# Refining an antibody Fv against a TSCPD domain-containing protein

The target is a TSCPD domain-containing protein from the Asgard group, possibly a single domain of it.

Target sequence: MTETEYTYNPADGTDTCKISFNFELIEEEGKIIIKQLTIDGEKGCIGHNKSISLLVRDRVIQDLPIEELKEAGCKRASSCSQELAKALELLLKSRNELLE

Starting Fv: VH: QVQLQQSDAELVKPGASVKISCKASGYTFTNHRIHWAKQKPEQGLEWIGYINPEDGDTKYNEKFKGKATLTADKSSSTAYMQLNSLTSEDSAVYFCKRGKGTHWGQGTTLTVSS VL: DIQMTQSPASLSVSVGETVTITCRASENIGYFLAWYQQKQGKSPQLLVYAGYFLLDGVPSRFSGSGSGTQYSLKINSLQSEDFGSYYCQHHEGGTWTFGGGTRLEIK

Predicted complex (target, then binder):
């Protein structure tokens, strides 16, 4: 069982809070589990980002409501929730294209 | 379990054509694309293209359009790659791969020699 | 068309050393990057998917990293069974582009 560190940064040209998503992940029997998420950056919503980090701990990313997270907007063109959805979707889409 | 069994090595003359087969077993053949790749001695892998056995849809690397033709036979669960107008540059090992999963064919060596 | 430039083309190293193999893509490939190992006379074997994740059974001395246009495969403390060739692959949308390969040989 190998622990993987995955960092996602929103694209430079997108109107976001410019925060980094730092995941510590493991894979067990095809399930990718978030052992920890750390969201770094000065411009984010601190309470919201801390809440997301706590709520996703030990969750299987395949079970997360990624499609609903895409709809969780804010005043920016792409919210932290929408960027989280992009981070998870990129990972799953790449994995699933090769393996499933 | 999933297996891709390729046809035996071929020794052919320049100008000829050859048809390499890839017989699939252990899964529903029409559910997965079959990709093909070329590997010349001491050189890297080159993607040739894929075929979707369900509807025959194909996509080719531009470098291999006109050189390779991909087909599939649902009844025998076999994918084929035909190579035309062979030259020494076509001498290589050719692999098939199921688009999803970790399974490759064992490779088919093609030698084009006068 | 996306081009993948892999470096180095070959390395001569000793057991116990650490190596890094790099692939550069001509455009952002968004973690649709895999690494393969190929032993002589064998089919390629998947090691890393999504740029980062080891396939089950791959030793933890292997690690993937990178983002955007640059990705690396690192092998810590090489073992004798690690010698062979390594390839990166971009695969988004079902079309594949392989890097040129890295041959890893015993010094």
């Amino acid at each position: 069982m190998t622990e993987t560190e995955y960092t996602y940064n929103p694209a430079d040209g997108t109107d976001t809070c410019k925060i980094s998503f730092n995941f510590e992940l493991i894979e067990e029997e095809g399930k990718i589990i978030i052992k920890q998420l750390t969201i770094d950056g000065e411009k984010g919503c601190i309470g919201h980002n801390k809440s997301i980090s706590l709520l996703v701990r030990d969750r299987v990313i395949q079970d997360l409501p990624i499609e609903e997270l895409k709809e969780a907007g804010c005043k920016r063109a792409s919210s932290c929730s929408q960027e989280l959805a992009k981070a998870l979707e990129l990972l799953l889409k790449s994995r699933n294209e090769l393996l499933e | 379990q999933v297996q891709l069994q390729q046809s035996d090595a071929e020794l052919v003359k320049p100008g000829a054509s050859v048809k390499i087969s890839c017989k699939a077993s252990g899964y529903t053949f029409t559910n997965h694309r079959i990709h093909w790749a070329k590997q010349k001695p001491e050189q890297g892998l080159e993607w040739i293209g894929y075929i979707n056995p369900e509807d025959g849809d194909t996509k080719y690397n531009e470098k291999f359009k006109g050189k390779a033709t991909l087909t599939a036979d649902k009844s025998s669960s076999t994918a084929y790659m035909q190579l035309n107008s062979l030259t020494s540059e076509d001498s290589a090992v050719y692999f098939c791969k199921r688009g999803k999963g970790t399974h490759w064919g064992q490779g088919t060596t093609l030698t084009v020699s006068s | 068309d996306i081009q993948m430039t892999q470096s180095p083309a070959s390395l001569s190293v000793s057991v116990g050393e650490t190596v890094t193999i790099t692939c550069r893509a001509s455009e952002n490939i968004g973690y649709f990057l895999a690494w393969y190992q190929q032993k002589q006379g064998k089919s390629p074997q998947l090691l890393v998917y999504a740029g980062y994740f080891l396939l089950d059974g791959v030793p933890s001395r292997f690690s993937g990293s990178g983002s955007g246009t640059q990705y690396s495969l690192k092998i810590n403390s090489l073992q004798s069974e690690d010698f062979g060739s390594y390839y990166c692959q971009h695969h988004e949308g079902g079309t594949w582009t392989f890097g040129g390969g890295t041959r890893l040989e015993i010094k």

The site combines the target's C-terminal helix, around Leu90 to Leu99, with strands bearing Thr4 to Thr7, Leu25, Glu27 and Ile32, and nearby loops. Binder residues are labelled heavy or light, and all others belong to the target. Numbering is sequential along each chain.

All structures and effects described here come from computation, and none has been measured. Each variant is compared with the baseline, the best design so far.

## 1. Light alanine 34 to phenylalanine

Light Ala34, in CDR-L1, only grazes the target's Leu98. With phenylalanine here, the Fv is predicted to be a worse binder. The variant cannot be placed reliably on the target, so its contacts are unknown, but the ring may lack room. Alanine stays.

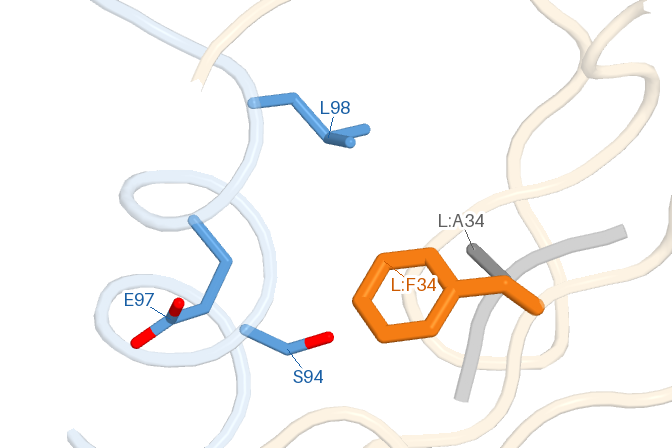
Light alanine 34 (gray) to phenylalanine (orange), with target Ser94, Glu97 and Leu98 in blue. Only one of the repeated predictions is pictured each time, with dashes for its possible hydrogen bonds; only those that persist from model to model count as bonds in the text.

## 2. Light tyrosine 52 to phenylalanine

Light Tyr52, in CDR-L2, lies against Thr4, Glu5 and Tyr6. What removing its hydroxyl does is boost predicted binding, and this variant becomes the baseline. Phenylalanine keeps Thr4 and Tyr6 and trades Glu5 for Leu91, suggesting that the spot prefers a nonpolar group. Elsewhere, light Phe53 reaches Glu27, while heavy Lys100 and light Tyr31 lose hydrogen bonds to the backbones of Glu100 and Thr7, respectively.

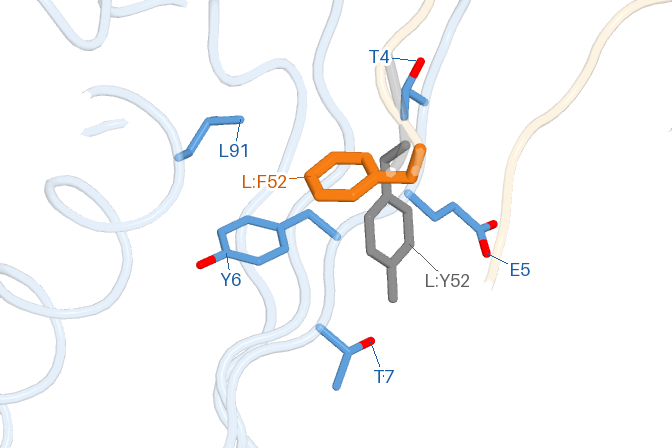
Light tyrosine 52 to phenylalanine, with target Thr4, Glu5, Tyr6 and Leu91.

## 3. Light glycine 93 to aspartate

Light Gly93, in CDR-L3, hydrogen-bonds to Glu97 through its backbone. If aspartate replaces it, binding is expected to be comparable. The bond survives, and the new negative charge near Glu97 appears to carry little net cost. The baseline keeps glycine.

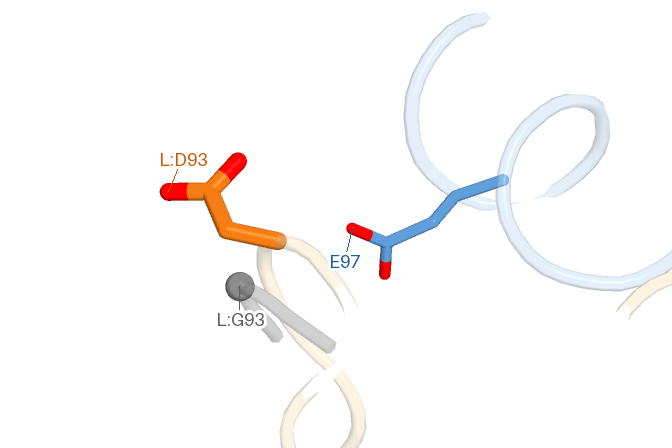
Light glycine 93 to aspartate, with target Glu97.

## 4. Light tyrosine 49 to lysine

Light Tyr49, a framework residue, hydrogen-bonds to Glu27 and rests against Arg95 and Leu99. After the substitution to lysine, predicted affinity is far lower, so tyrosine stays. No dependable model of the complex emerges. A flexible cation probably cannot replace the ring's broad surface, especially beside the positive Arg95.

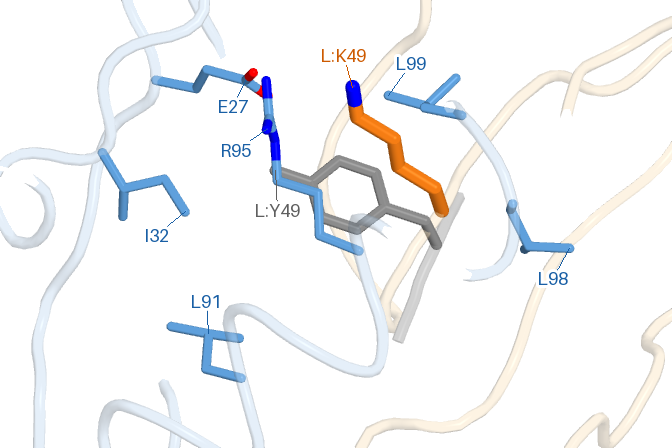
Light tyrosine 49 to lysine, with target Glu27, Arg95 and Leu99.

## 5. Heavy lysine 100 to methionine

Heavy Lys100, in CDR-H3, hydrogen-bonds to the backbone of Asn96 and touches the target's Glu100. Put simply, methionine is predicted to make the Fv stick much less tightly, and it is dropped. The binding geometry becomes uncertain. Methionine is nearly as long but uncharged, so the acidic end of the helix may need lysine's ammonium group.

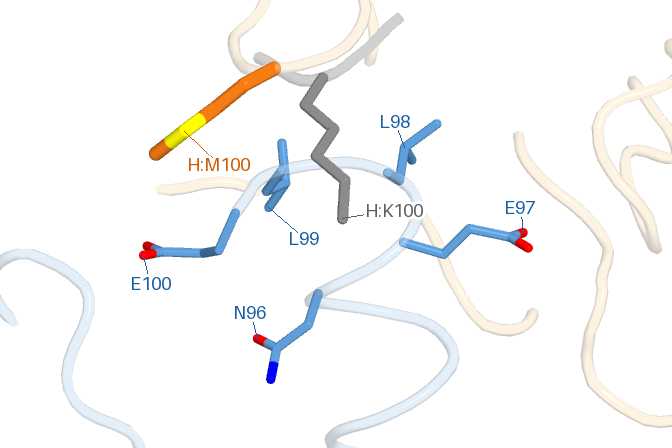
Heavy lysine 100 to methionine, overlaid on the earlier design's pose, with target Asn96, Glu97 and Glu100.

## 6. Light phenylalanine 53 to glutamine

Light Phe53, in CDR-L2, contacts Thr4, Leu25, Glu27, Ile32 and Leu91. In a word, the computed effect of glutamine is neutral. It keeps only Thr4, now with a hydrogen bond, while light Phe52 reaches Leu25 and light Tyr31 bonds to the Thr7 backbone. These gains may offset the lost hydrophobic contact. The baseline is unchanged.

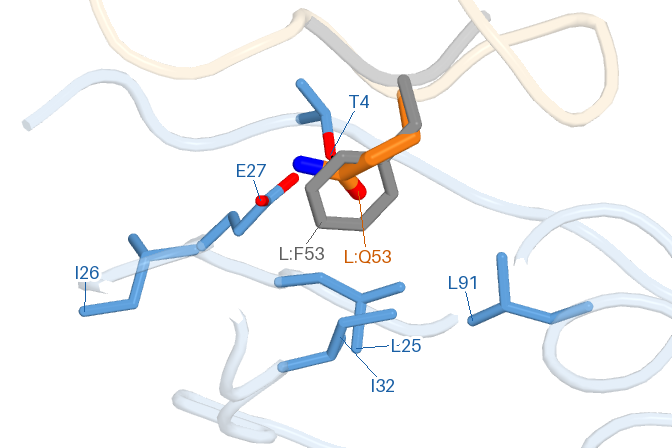
Light phenylalanine 53 to glutamine, with target Thr4, Leu25, Ile32 and Leu91.

## 7. Light tyrosine 31 to glutamate

Light Tyr31, in CDR-L1, touches Leu90, and its backbone hydrogen-bonds to Ser94. Glutamate is predicted to be a neutral change and is not adopted. It preserves those interactions and both touches and hydrogen-bonds to Tyr6, while light Phe52 gains Leu25. The aromatic ring seems dispensable here.

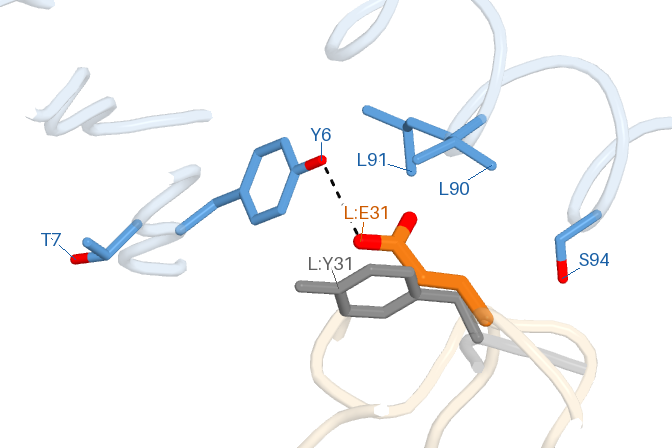
Light tyrosine 31 to glutamate, with target Tyr6, Leu90 and Ser94.

## 8. Light glutamate 92 to tyrosine

Light Glu92, in CDR-L3, makes only marginal contact with Glu97. Substituting tyrosine sharply reduces predicted binding, so glutamate remains. The variant has no trustworthy placement, and the faint original contact does not explain so large a loss.

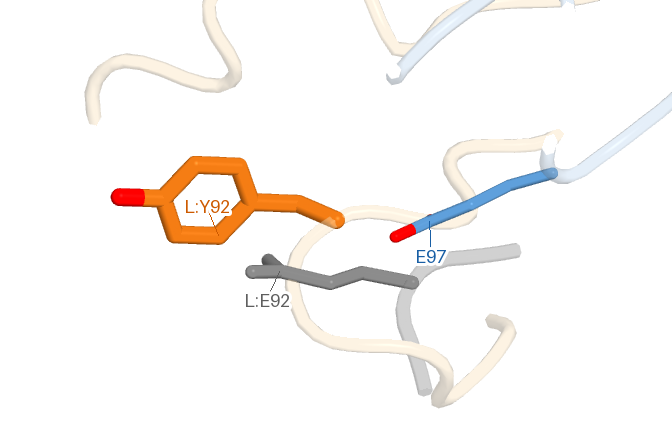
Light glutamate 92 to tyrosine, with target Glu97.

## 9. Light tyrosine 31 to lysine

Light Tyr31 still meets Leu90 with its side chain and Ser94 with its backbone. If lysine takes its place, modelled binding is comparable, and tyrosine is retained. Lysine keeps these contacts and adds Tyr6, while light Phe52 touches Glu5. Since either charge is tolerated, the backbone bond probably matters more than side-chain identity.

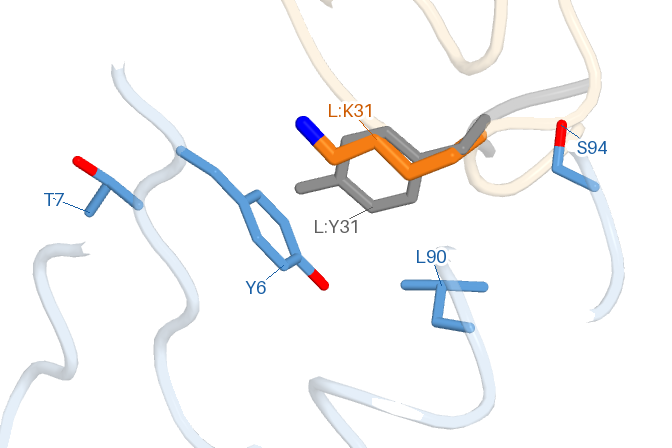
Light tyrosine 31 to lysine, with target Tyr6, Leu90 and Ser94.

## 10. Heavy glycine 101 to alanine

Heavy Gly101, in CDR-H3, shares a backbone-to-backbone hydrogen bond with Leu98. After the change to alanine, computed affinity is lower, so glycine stays. That bond persists and light His91 gains one to Ser94, but heavy Lys100 loses its bond to Asn96. The added methyl group may nudge the loop away from its preferred shape.

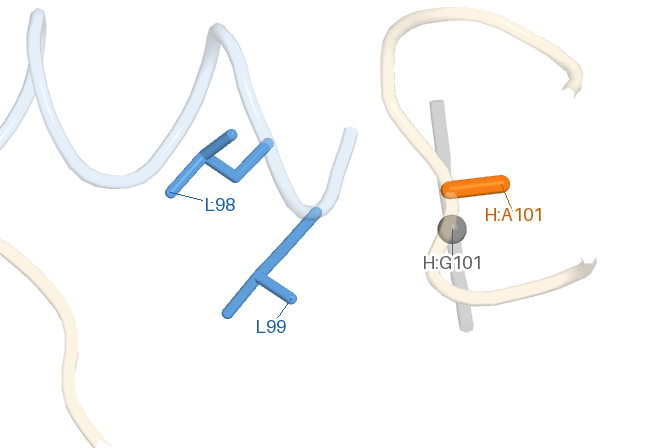
Heavy glycine 101 to alanine, with target Leu98 and Leu99.

## 11. Light alanine 34 to tryptophan

Light Ala34 sits just within reach of Leu98. Tryptophan is predicted to make the Fv hold the target far less tightly and is discarded. No reliable complex is available to inspect, but the losses with both phenylalanine and tryptophan suggest a space too small for aromatic rings.

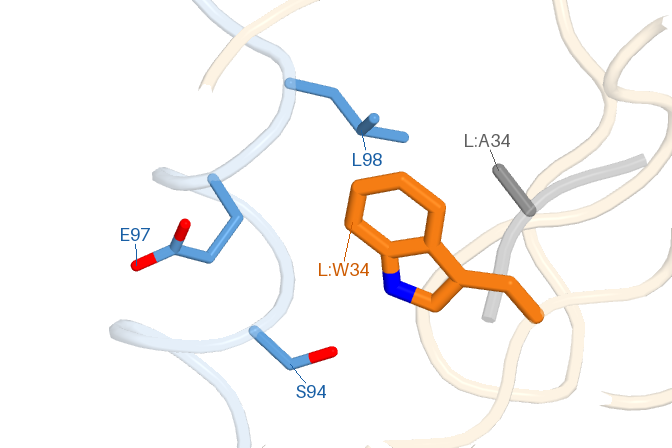
Light alanine 34 to tryptophan, with target Ser94, Glu97 and Leu98.

## 12. Light tyrosine 49 to glutamine

Light Tyr49 links Glu27 on a strand with Arg95 and Leu99 on the helix. Summed up briefly, the prediction for glutamine is far worse, and tyrosine remains. How this variant would sit is unclear. Glutamine and lysine can both donate hydrogen bonds, so what they lack is probably the ring's shape and reach.

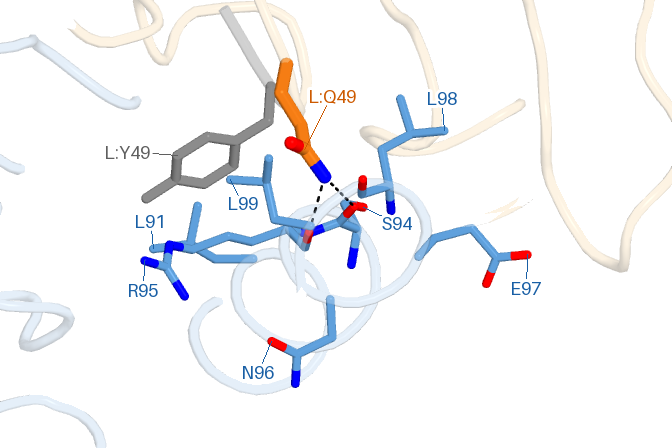
Light tyrosine 49 to glutamine, with target Arg95, Leu98 and Leu99.

## 13. Light phenylalanine 53 to leucine

Light Phe53 covers the hydrophobic patch of Leu25, Ile32 and Leu91, along with Thr4 and Glu27. Leucine is predicted to give a better binder, which becomes the baseline. It touches only Leu25 and Ile32, but light Phe52 gains Leu25 and the backbone of light Asp56 hydrogen-bonds to Glu27. Light Tyr49 loses its bond to Glu27, and light His91 its packing against Glu97. A smaller side chain that is still hydrophobic may let CDR-L2 settle more comfortably.

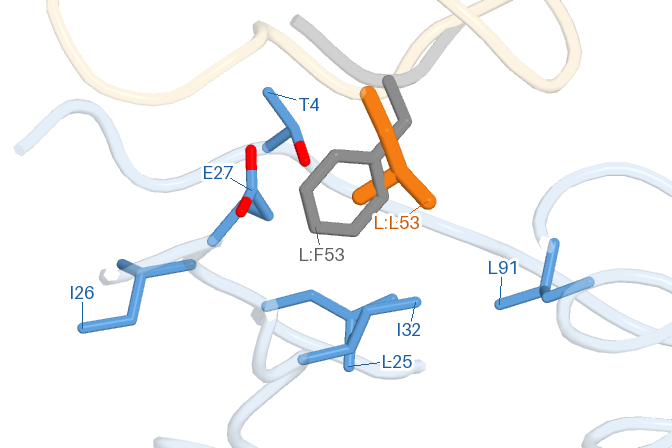
Light phenylalanine 53 to leucine, with target Leu25, Glu27 and Ile32.

## 14. Light phenylalanine 52 to leucine

Light Phe52 now lies against Tyr6, Leu25 and Leu91. What leucine does here is raise predicted binding, and it joins light Leu53 in the baseline. Its side chain retains only Tyr6, but its backbone gains a hydrogen bond to Thr4. Less bulk plausibly lets the loop approach the strand.

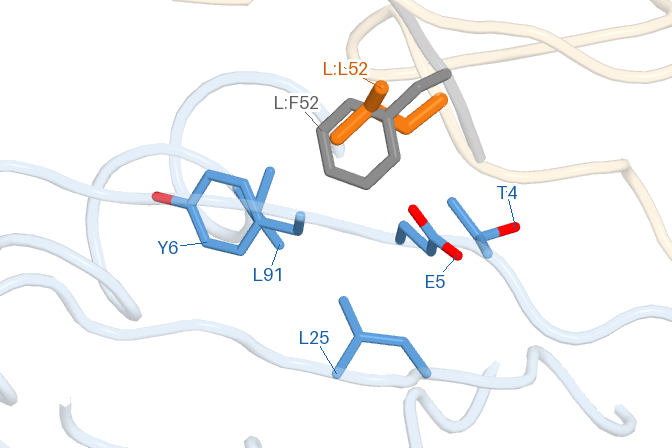
Light phenylalanine 52 to leucine, with target Thr4, Tyr6, Leu25 and Leu91.

## 15. Heavy glycine 99 to serine

Heavy Gly99, in CDR-H3, lies at the fringe of Glu97 and Leu98. If it becomes serine, binding is expected to be similar. Serine is just as peripheral, so its hydroxyl apparently finds no partner on the target. Glycine is kept.

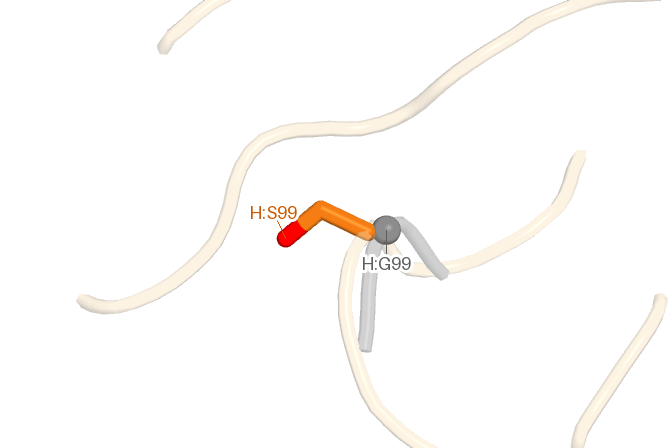
Heavy glycine 99 to serine, with no target residue near enough to draw.

## 16. Light leucine 52 to isoleucine

Light Leu52 touches Tyr6 and bonds to Thr4 through its backbone. After the switch to isoleucine, predicted affinity is about the same, so leucine stays. Isoleucine keeps these interactions and adds packing against Thr4 and Leu91, while heavy Lys100 bonds to the backbone of the target's Glu100. Either aliphatic shape seems to fit, with no evident benefit from the extra contacts.

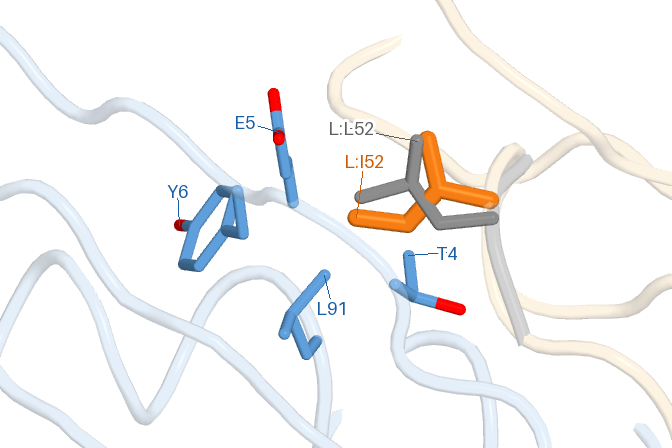
Light leucine 52 to isoleucine, with target Thr4, Tyr6 and Leu91.

## 17. Light aspartate 56 to glycine

Light Asp56, in CDR-L2, hydrogen-bonds through its backbone to Glu27 and through its side chain to the Glu29 backbone. Put simply, with glycine the modelled Fv sticks much as before. Only the Glu27 bond remains, suggesting that the side-chain bond contributes little. The baseline keeps aspartate.

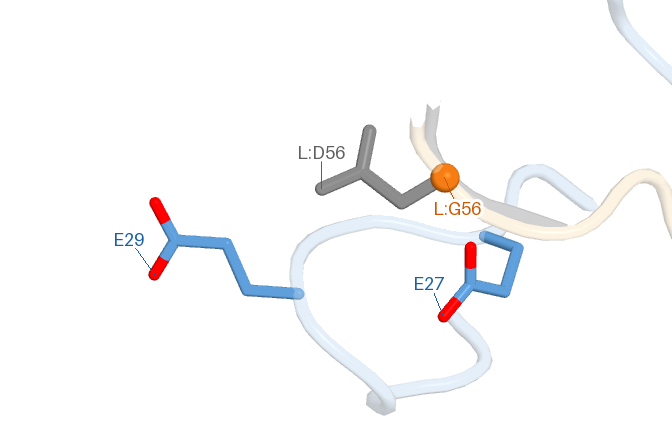
Light aspartate 56 to glycine, with target Glu27 and Glu29.

## 18. Light alanine 50 to methionine

Light Ala50, in CDR-L2, rests against Leu91. In short, the computed result for methionine is far worse, and alanine stays. Methionine still touches Leu91, but light Tyr31 no longer does, and heavy Lys100 picks up Glu97. These shifts hardly explain the size of the loss, though the longer side chain may crowd the helix.

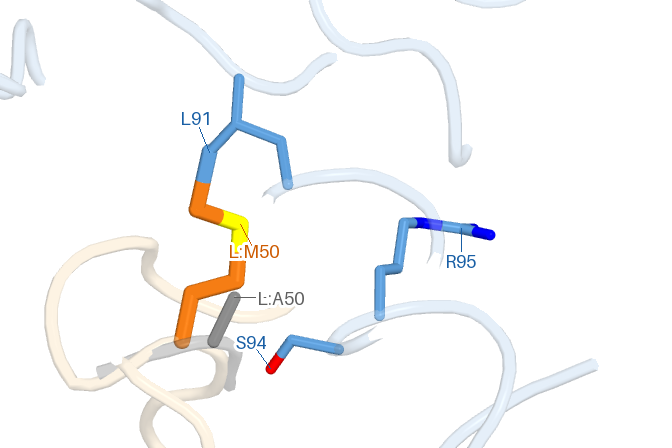
Light alanine 50 to methionine, with target Leu91, Ser94 and Arg95.

## The resulting design

Final Fv: VH: QVQLQQSDAELVKPGASVKISCKASGYTFTNHRIHWAKQKPEQGLEWIGYINPEDGDTKYNEKFKGKATLTADKSSSTAYMQLNSLTSEDSAVYFCKRGKGTHWGQGTTLTVSS VL: DIQMTQSPASLSVSVGETVTITCRASENIGYFLAWYQQKQGKSPQLLVYAGLLLLDGVPSRFSGSGSGTQYSLKINSLQSEDFGSYYCQHHEGGTWTFGGGTRLEIK

The best design is variant 14, which differs from the start by light tyrosine 52 to leucine and light phenylalanine 53 to leucine. It is predicted to bind far better than the starting Fv, and its interface is modelled with confidence.

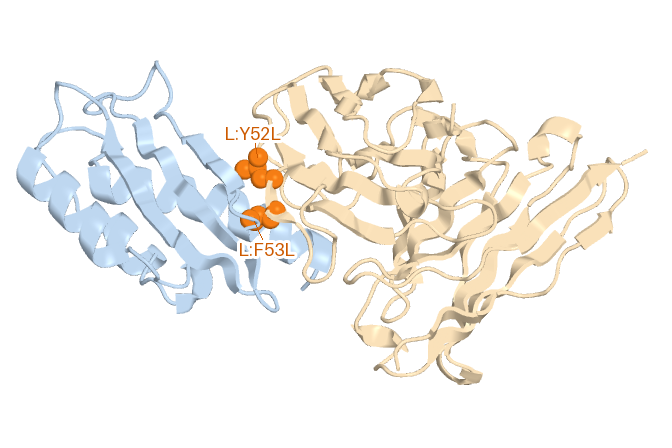
The whole final complex, with the target pale blue, the binder pale orange, and the side chains of light Leu52 and light Leu53 as orange spheres.

## What this target wants

Against the target's strands, the predictions favor medium-sized aliphatic side chains: leucine or isoleucine at light 52 beside Tyr6, and leucine at light 53 against Leu25 and Ile32. Fit appears to matter more than touching many residues.

Along the helix, they favor tyrosine at light 49 against Arg95 and Leu99, lysine at heavy 100 near Asn96 and Glu100, and glycine at heavy 101 beside Leu98. Light Phe32, light Leu46 and light His91 also line the helix, although no variant tests them. There is more latitude at light 31, light 56 and light 93, whose backbone hydrogen bonds survive substitution, and at the peripheral heavy 99.

The predictions argue against bulky replacements for light Ala34 or light Ala50, tyrosine in place of light Glu92, and giving up the ring of light Tyr49 or the charge of heavy Lys100.